A proline in a short loop between helices is the landmark of this site on the methicillin resistance regulatory protein MecI, from Eubacteriales. The helices on either side carry a mix of hydrophobic and acidic residues.

Target sequence, possibly one domain of the protein: MSLQNISLTSPEWNLMECLWEASPRTGREAAEYLMAHVGWSRSTTLTMLRRMTEKGLIRCEEKDGVKIYSPLIAREDAAVKETDDFLNRVYKGSVSLMMSTVTKKQPLTRAEIDELYAILREAEEENK

The starting design was a 90-residue minibinder that met the target with two helices.

Starting sequence: SYEAQRSPEARRLARELIAELKSTAQFLNRTIRSVEDSPGNSPRDQRLLRELRKKKKGFIDMLRGFAEIFKPLTAKAEAAVAASGGEPSN

A model of the two together, with the target as the first chain:
């Protein structure tokens, strides 16, 4: 099971899955896939295709008078990016909070230090 | 007073910090385990697993560094309280 929490919205993720499954796709092919898999109307799919092209998530090209769509980001890059965004928020928040504690001269108690080392031991134990 | 600064508000802030760090470590462990337990042999899953393990190591190294910074500060604060006679009410 891969990561489920990404910065893409749920509708955007559905459309990216469609294109990651097979690309390029025409709008008709995408609409058929998304109707079958998530129950989207054709108008919903076309609206999302336009919006996601404007956001730079997918590419729209025209070949022989037919629009075709391709993903501009890989599935793994989206998952890594979502993980990075999560860790950056927590990492920067945790560092700032720790520094605020030290700056105000309100140090952690011995018990609280012991809890930090317990977290380290549990995390390192899982490495095996 | 001095002891008031070491009382419930400081402890609430420390609890929030520790809870956040614990939740992060648990999130990383559960996520790595989920990828390890999937039947995926894909190169994509292996690359994702390597990236997650690298991020976990970075988090652990940061947390260890901070614990080592805080430990002597806590000892210094404890020593300062003891040196003041143990009772701040005078």

Nothing here was measured: structures and outcomes alike are computed predictions. Each variant was compared with the reference, meaning the best design up to that point. Residues belong to the binder unless they are assigned to MecI, the target.

## Variant 1

R11Y+F27V+E78Q left predicted binding about the same and was not kept. In helix 1, R11 had formed a salt bridge with MecI E112 and a hydrogen bond to the backbone of MecI P107, whereas tyrosine only grazed the glutamate. Y2 took up bonding to that backbone, which may have compensated. V27 still touched the target's F86, and Q78 gave up only a faint contact with its R110.

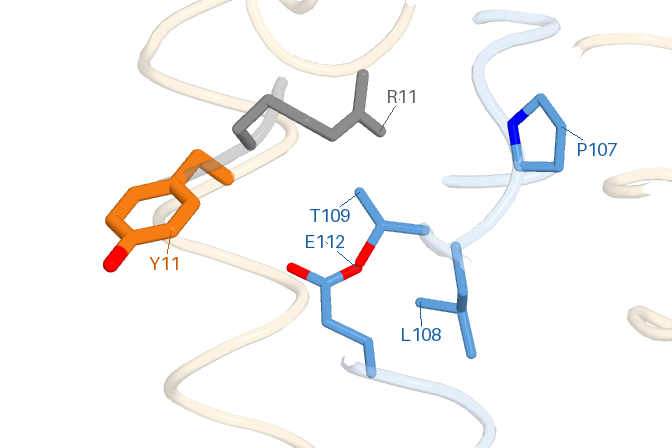
R11Y, with the old side chain in gray, the new one in orange, and MecI P107, L108, T109 and E112 in blue. Dashes in these pictures mark polar contacts in a single prediction; a bond that most other predictions lack is treated as absent in the text.

## Variant 2

With E20Q in helix 1, the modelled interface was essentially unchanged, so the reference stood. Glutamate had brushed MecI V90, S94 and L97, and glutamine brushed only the valine. The charge had no salt-bridge partner on the target, which may be why removing it mattered little.

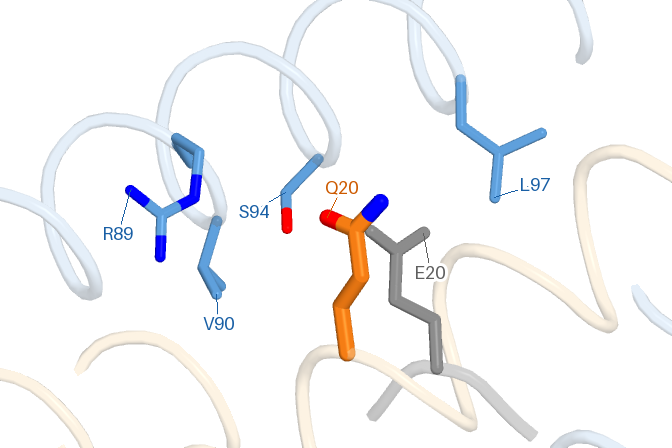
E20Q beside MecI R89, V90, S94 and L97.

## Variant 3

K55W+K56E+F66M, all in helix 2, was predicted to diminish binding and was dropped. K55 had lain against MecI T83 and L87 while pairing with its D84. K56 had hydrogen-bonded to the target's N127 and A123 backbone, and F66 had touched its M98.

The variant could not be placed reliably on the target, so its contacts are unknown. Losing both lysines near an acidic surface is a plausible cause, but no single replacement can be blamed.

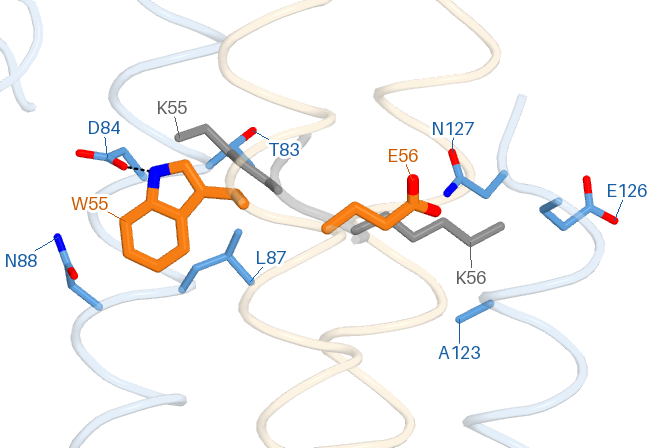
K55W+K56E with MecI T83, D84, L87, A123 and N127 among the residues drawn.

## Variant 4

S34D made no appreciable difference to predicted binding and was set aside. Neither serine nor aspartate at this helix 1 position kept steady contact with MecI, so the added charge apparently had little to act on.

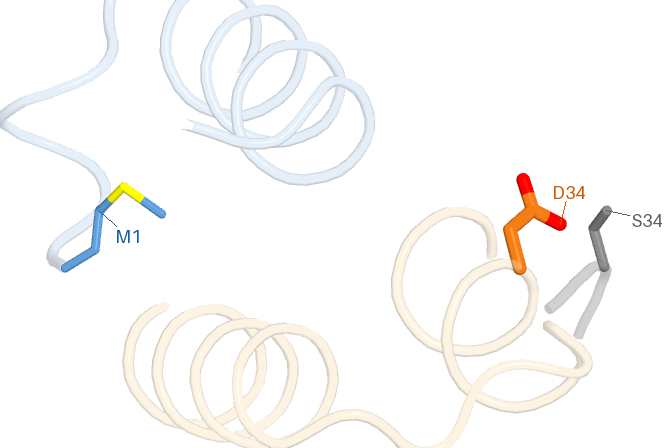
S34D, shown with MecI M1.

## Variant 5

The modelled interface held level with I18R, and the reference stayed. Isoleucine in helix 1 had rested against MecI E112 and E115, and arginine made a salt bridge with the latter. Meanwhile R11 lost its bridge to the target's E112, and Y2 gained a hold on its P107. The new charge pair thus looked more like a trade than a net gain.

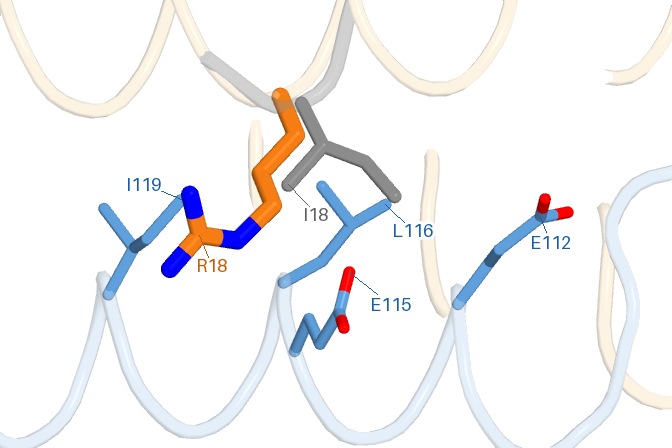
I18R facing MecI E112, E115, L116 and I119.

## Variant 6

I60L, in helix 2, was neutral for predicted binding and was not retained. Leucine preserved the contacts with MecI L120 and A123 but not with its E124, while E68 gained a hydrogen bond to the target's Y117. This patch seemed to accept either branching pattern in a hydrophobic side chain of this size.

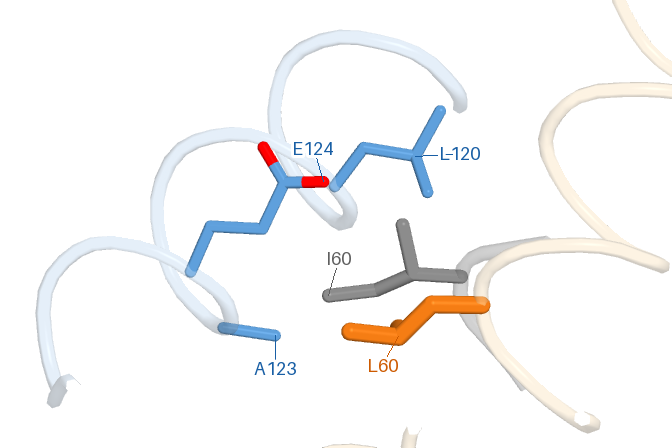
I60L against MecI L120, A123 and E124.

## Variant 7

Predicted binding hardly moved with L17F, so leucine stayed in helix 1. It had touched MecI L97 and M98, whereas the larger ring met the target's L108 instead. Exchanging one hydrophobic contact surface for another evidently offered no clear advantage.

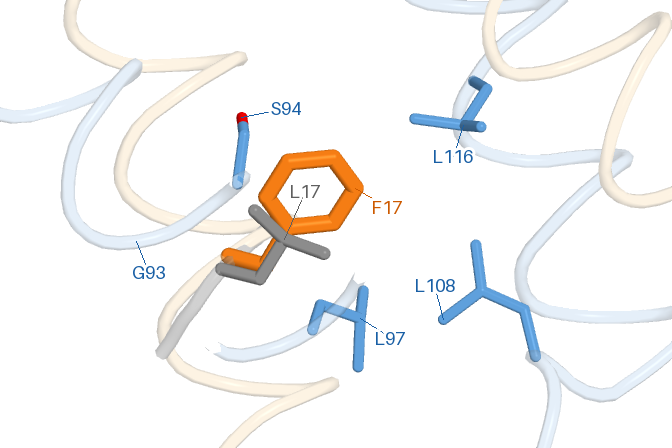
L17F, with the old binder laid onto the new pose, near MecI G93, S94, L97, L108 and L116.

## Variant 8

F70Q was predicted to boost binding, and this variant became the reference. The phenylalanine in helix 2 had sat against MecI M98, V102 and L108. Glutamine kept contact with that leucine, reached the target's I113, and hydrogen-bonded to its T103 and L108 backbone.

Helix 1 also settled differently, with L13 gaining MecI M98 and T101, and L17 moving from the target's L97 to its M99. A slimmer, more flexible side chain probably suited this spot beside the loop, where hydrophobic groups mix with polar ones, better than a rigid ring did.

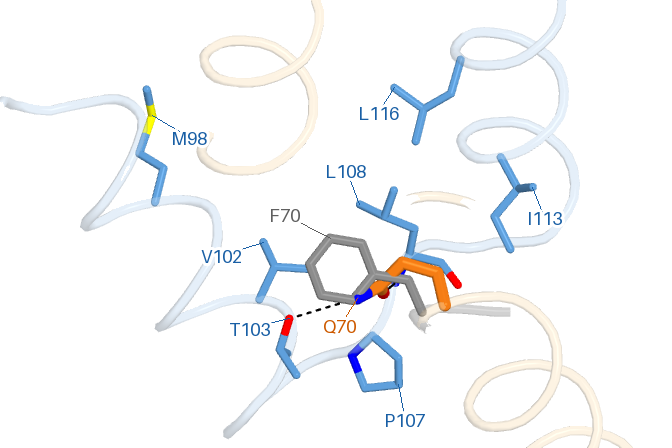
F70Q among MecI M98, V102, T103, P107, L108, I113 and L116.

## Variant 9

The modelled interface deteriorated with F66L, which was rejected. In the reference, F66 reached from helix 2 into a hydrophobic cluster of MecI M99, V102, L108 and L116. Leucine retained only the last of these and touched the target's T83, while A10, E20 and L48 lost contacts elsewhere. The smaller side chain was probably unable to span the cluster as the aromatic ring had.

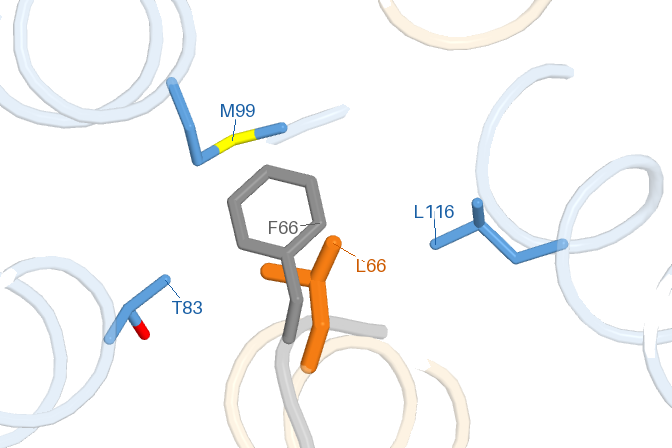
F66L, with the old binder laid onto the new pose, beside MecI T83, M99 and L116.

## Variant 10

A10T+E51S+Q70S diminished predicted binding and was not carried forward. Position 10 still touched MecI Q106, and position 51 still skimmed its V80. The clearest local change was at position 70, where serine stayed against the target's L108 but lost glutamine's hydrogen bonds and the contact with MecI I113. Serine may simply have been too short, although its effect cannot be separated from those of the other replacements.

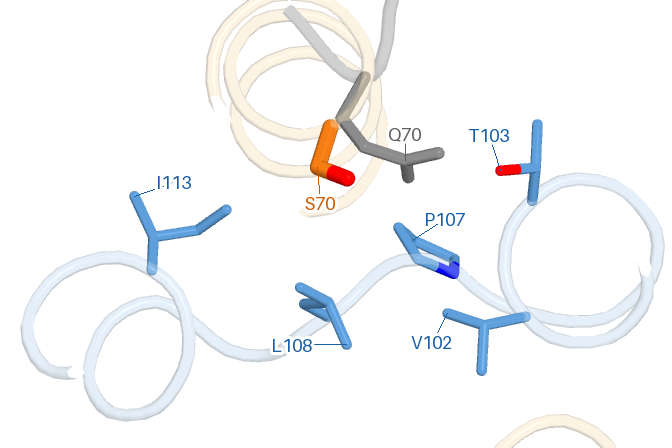
Q70S near MecI V102, T103, P107, L108 and I113.

## Variant 11

On its own, E78Q left the modelled interface about as good as before and was not adopted. By now E78 in helix 2 formed a salt bridge with MecI R110, and glutamine substituted a hydrogen bond to the same arginine. A neutral polar partner appeared to serve about as well as a charged one.

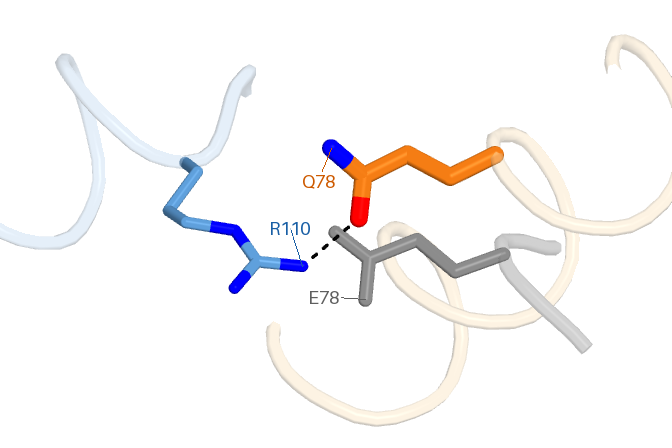
E78Q opposite MecI R110.

## Variant 12

With D45K in helix 2, the modelled interface improved, and the replacement entered the reference. Neither aspartate nor lysine made steady contact with the target, and N29 lost a hydrogen bond to MecI E126, so the contacts do not explain the gain. A longer-range benefit from reversing a negative charge near an acidic target surface is one possibility.

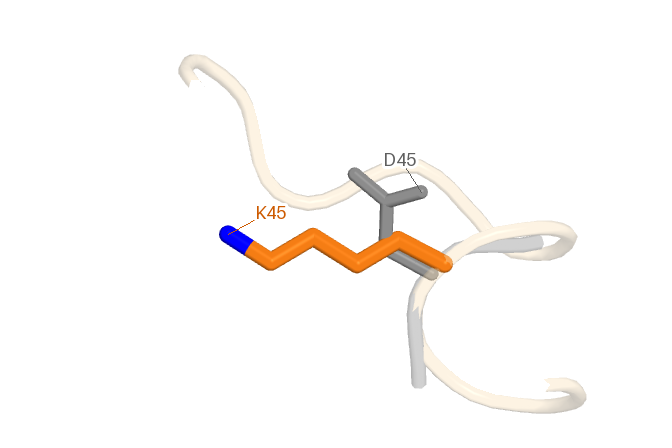
D45K, with the old binder laid onto the new pose and no MecI residue close enough to be drawn.

## Variant 13

L21V had no clear effect on predicted binding, and the reference was unchanged. Leucine in helix 1 had only skirted MecI V95, L116 and I119, while the shorter valine settled against that isoleucine. Y2 and E3 engaged the target's loop as R11 let go of MecI T109 and E112, so gains and losses may have cancelled.

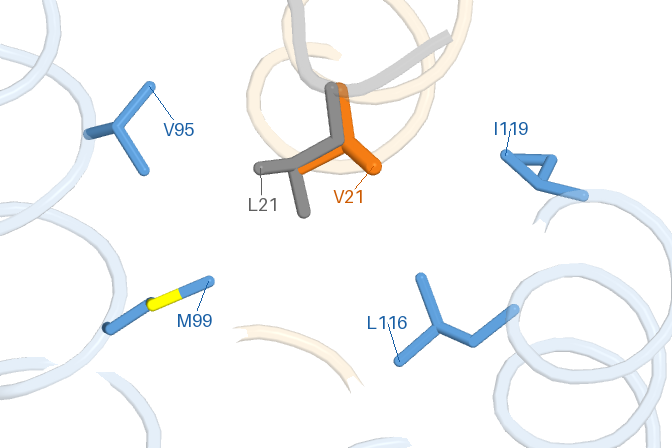
L21V beside MecI V95, M99, L116 and I119.

## Variant 14

The modelled interface neither improved nor deteriorated appreciably with Q70M, so glutamine remained. Methionine gave up the hydrogen bond to MecI T103 but lay against a broader surface, comprising the target's V102, T103, P107, L108 and I113. Hydrogen bonding at position 70 therefore seemed dispensable when packing could replace it. Glutamine and methionine share a long, flexible shape that both phenylalanine and serine lack.

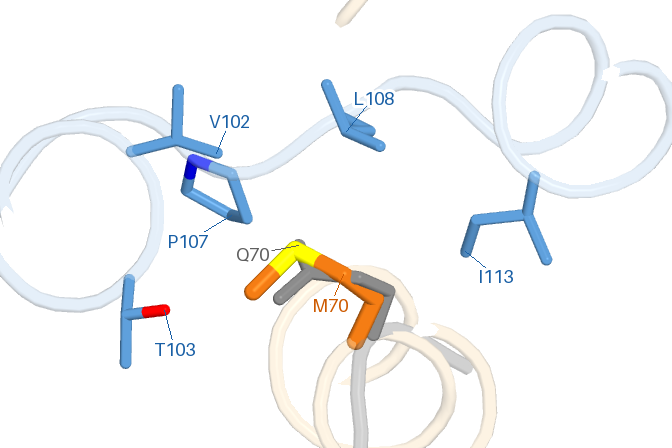
Q70M among MecI V102, T103, P107, L108 and I113.

## Variant 15

D37E+A67V+T74L came out level with the reference in predicted binding and was not kept. Position 37 had no steady target contact either way, and V67 met MecI L116 and Y117 just as alanine had. Leucine at position 74, having no hydroxyl, lost the hydrogen bond to the target's L108 backbone. It stayed on MecI T109 and exchanged the target's I113 for its R110. That bond was apparently expendable, at least in this combination.

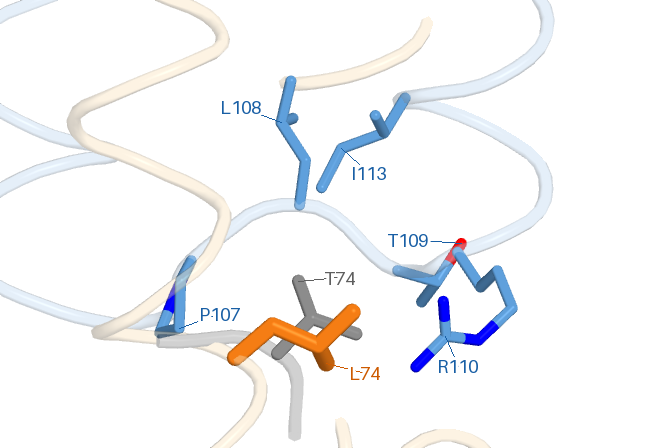
T74L alongside MecI P107, L108, T109, R110 and I113.

## Variant 16

L21V+S38L+L48A was predicted to boost binding, and all three replacements were carried forward. In the loop between the binder's helices, S38 had made no lasting target contact, whereas leucine lay against MecI R75 and E76, presumably along the aliphatic parts of their side chains. A48 still touched that glutamate, and V21 again met the target's I119.

L21V alone had been neutral, with a similar shift from R11 to Y2 and E3. The gain therefore probably required S38L, L48A or both. The new loop contact is an appealing explanation, but no variant isolated it.

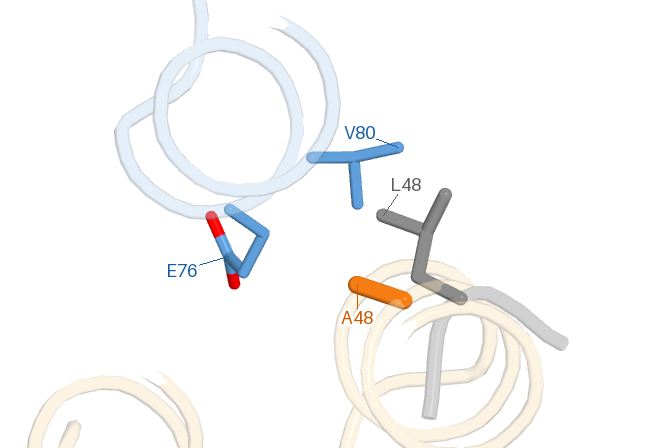
L48A next to MecI E76 and V80.

## Variant 17

Applied to the updated reference, I18R again left predicted binding about the same and was not retained. Isoleucine had touched MecI E112 and E115, and arginine now formed salt bridges with both and reached the target's I119. Elsewhere, the backbone of F59 lost its hydrogen bond to MecI Y91. Surface salt bridges often barely repay the cost of shedding water, which could account for both results with I18R.

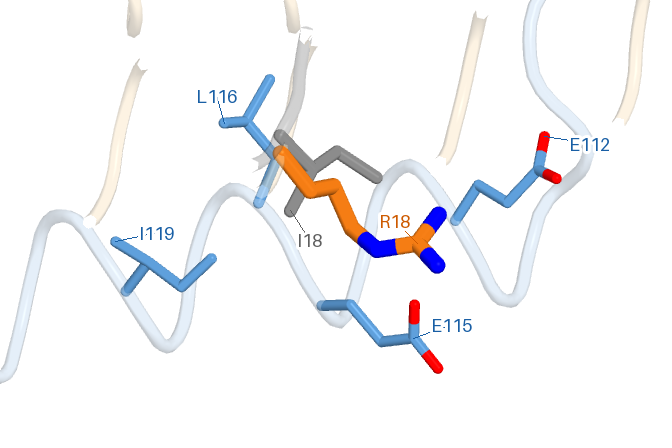
I18R with MecI E112, E115, L116 and I119.

## Variant 18

R6K, in the loop before helix 1, kept the modelled interface at much the same level, and arginine stayed. Lysine preserved the contact with MecI T109 and the salt bridge to its E112, adding a hydrogen bond to the target's P107 backbone. Either long, positive side chain seemed adequate here.

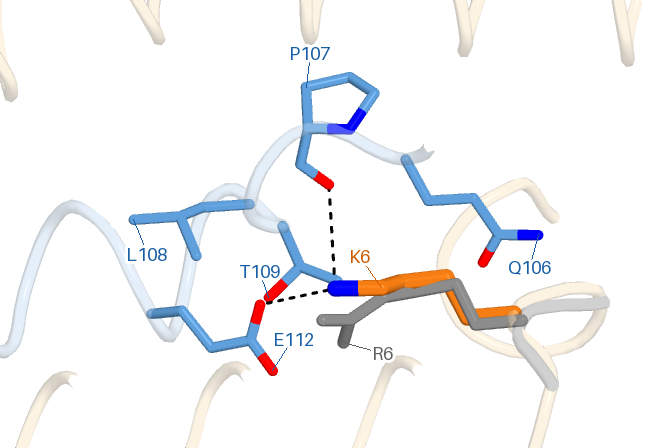
R6K beside MecI Q106, P107, L108, T109 and E112.

## The final design

The best design overall was variant 16, which carried L21V+S38L+D45K+L48A+F70Q relative to the start. Its modelled interface was far better than the starting one and was predicted with confidence.

Final sequence: SYEAQRSPEARRLARELIAEVKSTAQFLNRTIRSVEDLPGNSPRKQRALRELRKKKKGFIDMLRGFAEIQKPLTAKAEAAVAASGGEPSN

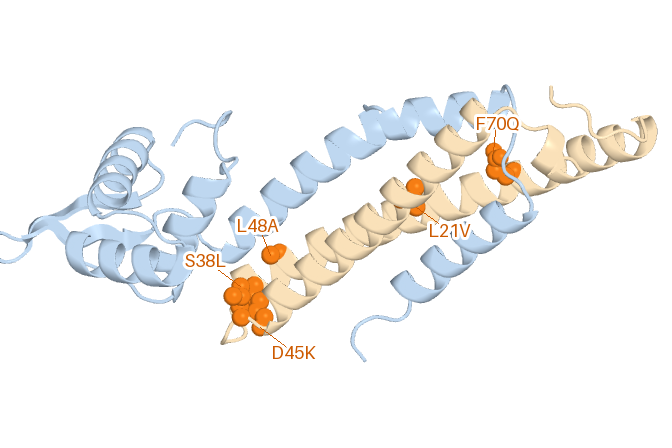
The whole final complex, with MecI in pale blue, the binder in pale orange and the side chains that differ from the start as orange spheres.

## What MecI wants from a binder

The predictions favored a hydrophobic core with a large aromatic side chain at position 66, facing MecI M99, V102, L108 and L116. Around it, L13, L17, M62 and L63 covered further hydrophobic surface. Position 70 did best with a long, flexible side chain beside the target's T103 and L108, either glutamine with its hydrogen bonds or methionine with its wider packing.

At the edges, the favored models paired positive side chains with acidic ones: R6 with MecI E112, R44 with MecI D77, K55 with MecI D84 and R64 with MecI E124. They also preferred lysine to aspartate at position 45, and favored leucine at 38 together with valine at 21 and alanine at 48. Positions 6, 18, 20, 60 and 78 tolerated the replacements tried, and extra salt bridges from position 18 brought no predicted gain.

The predictions argued against phenylalanine at 70 and against shrinking F66 to leucine. With less certainty, because the replacements came in groups, they also disfavored serine at 70 and the loss of the lysines at 55 and 56.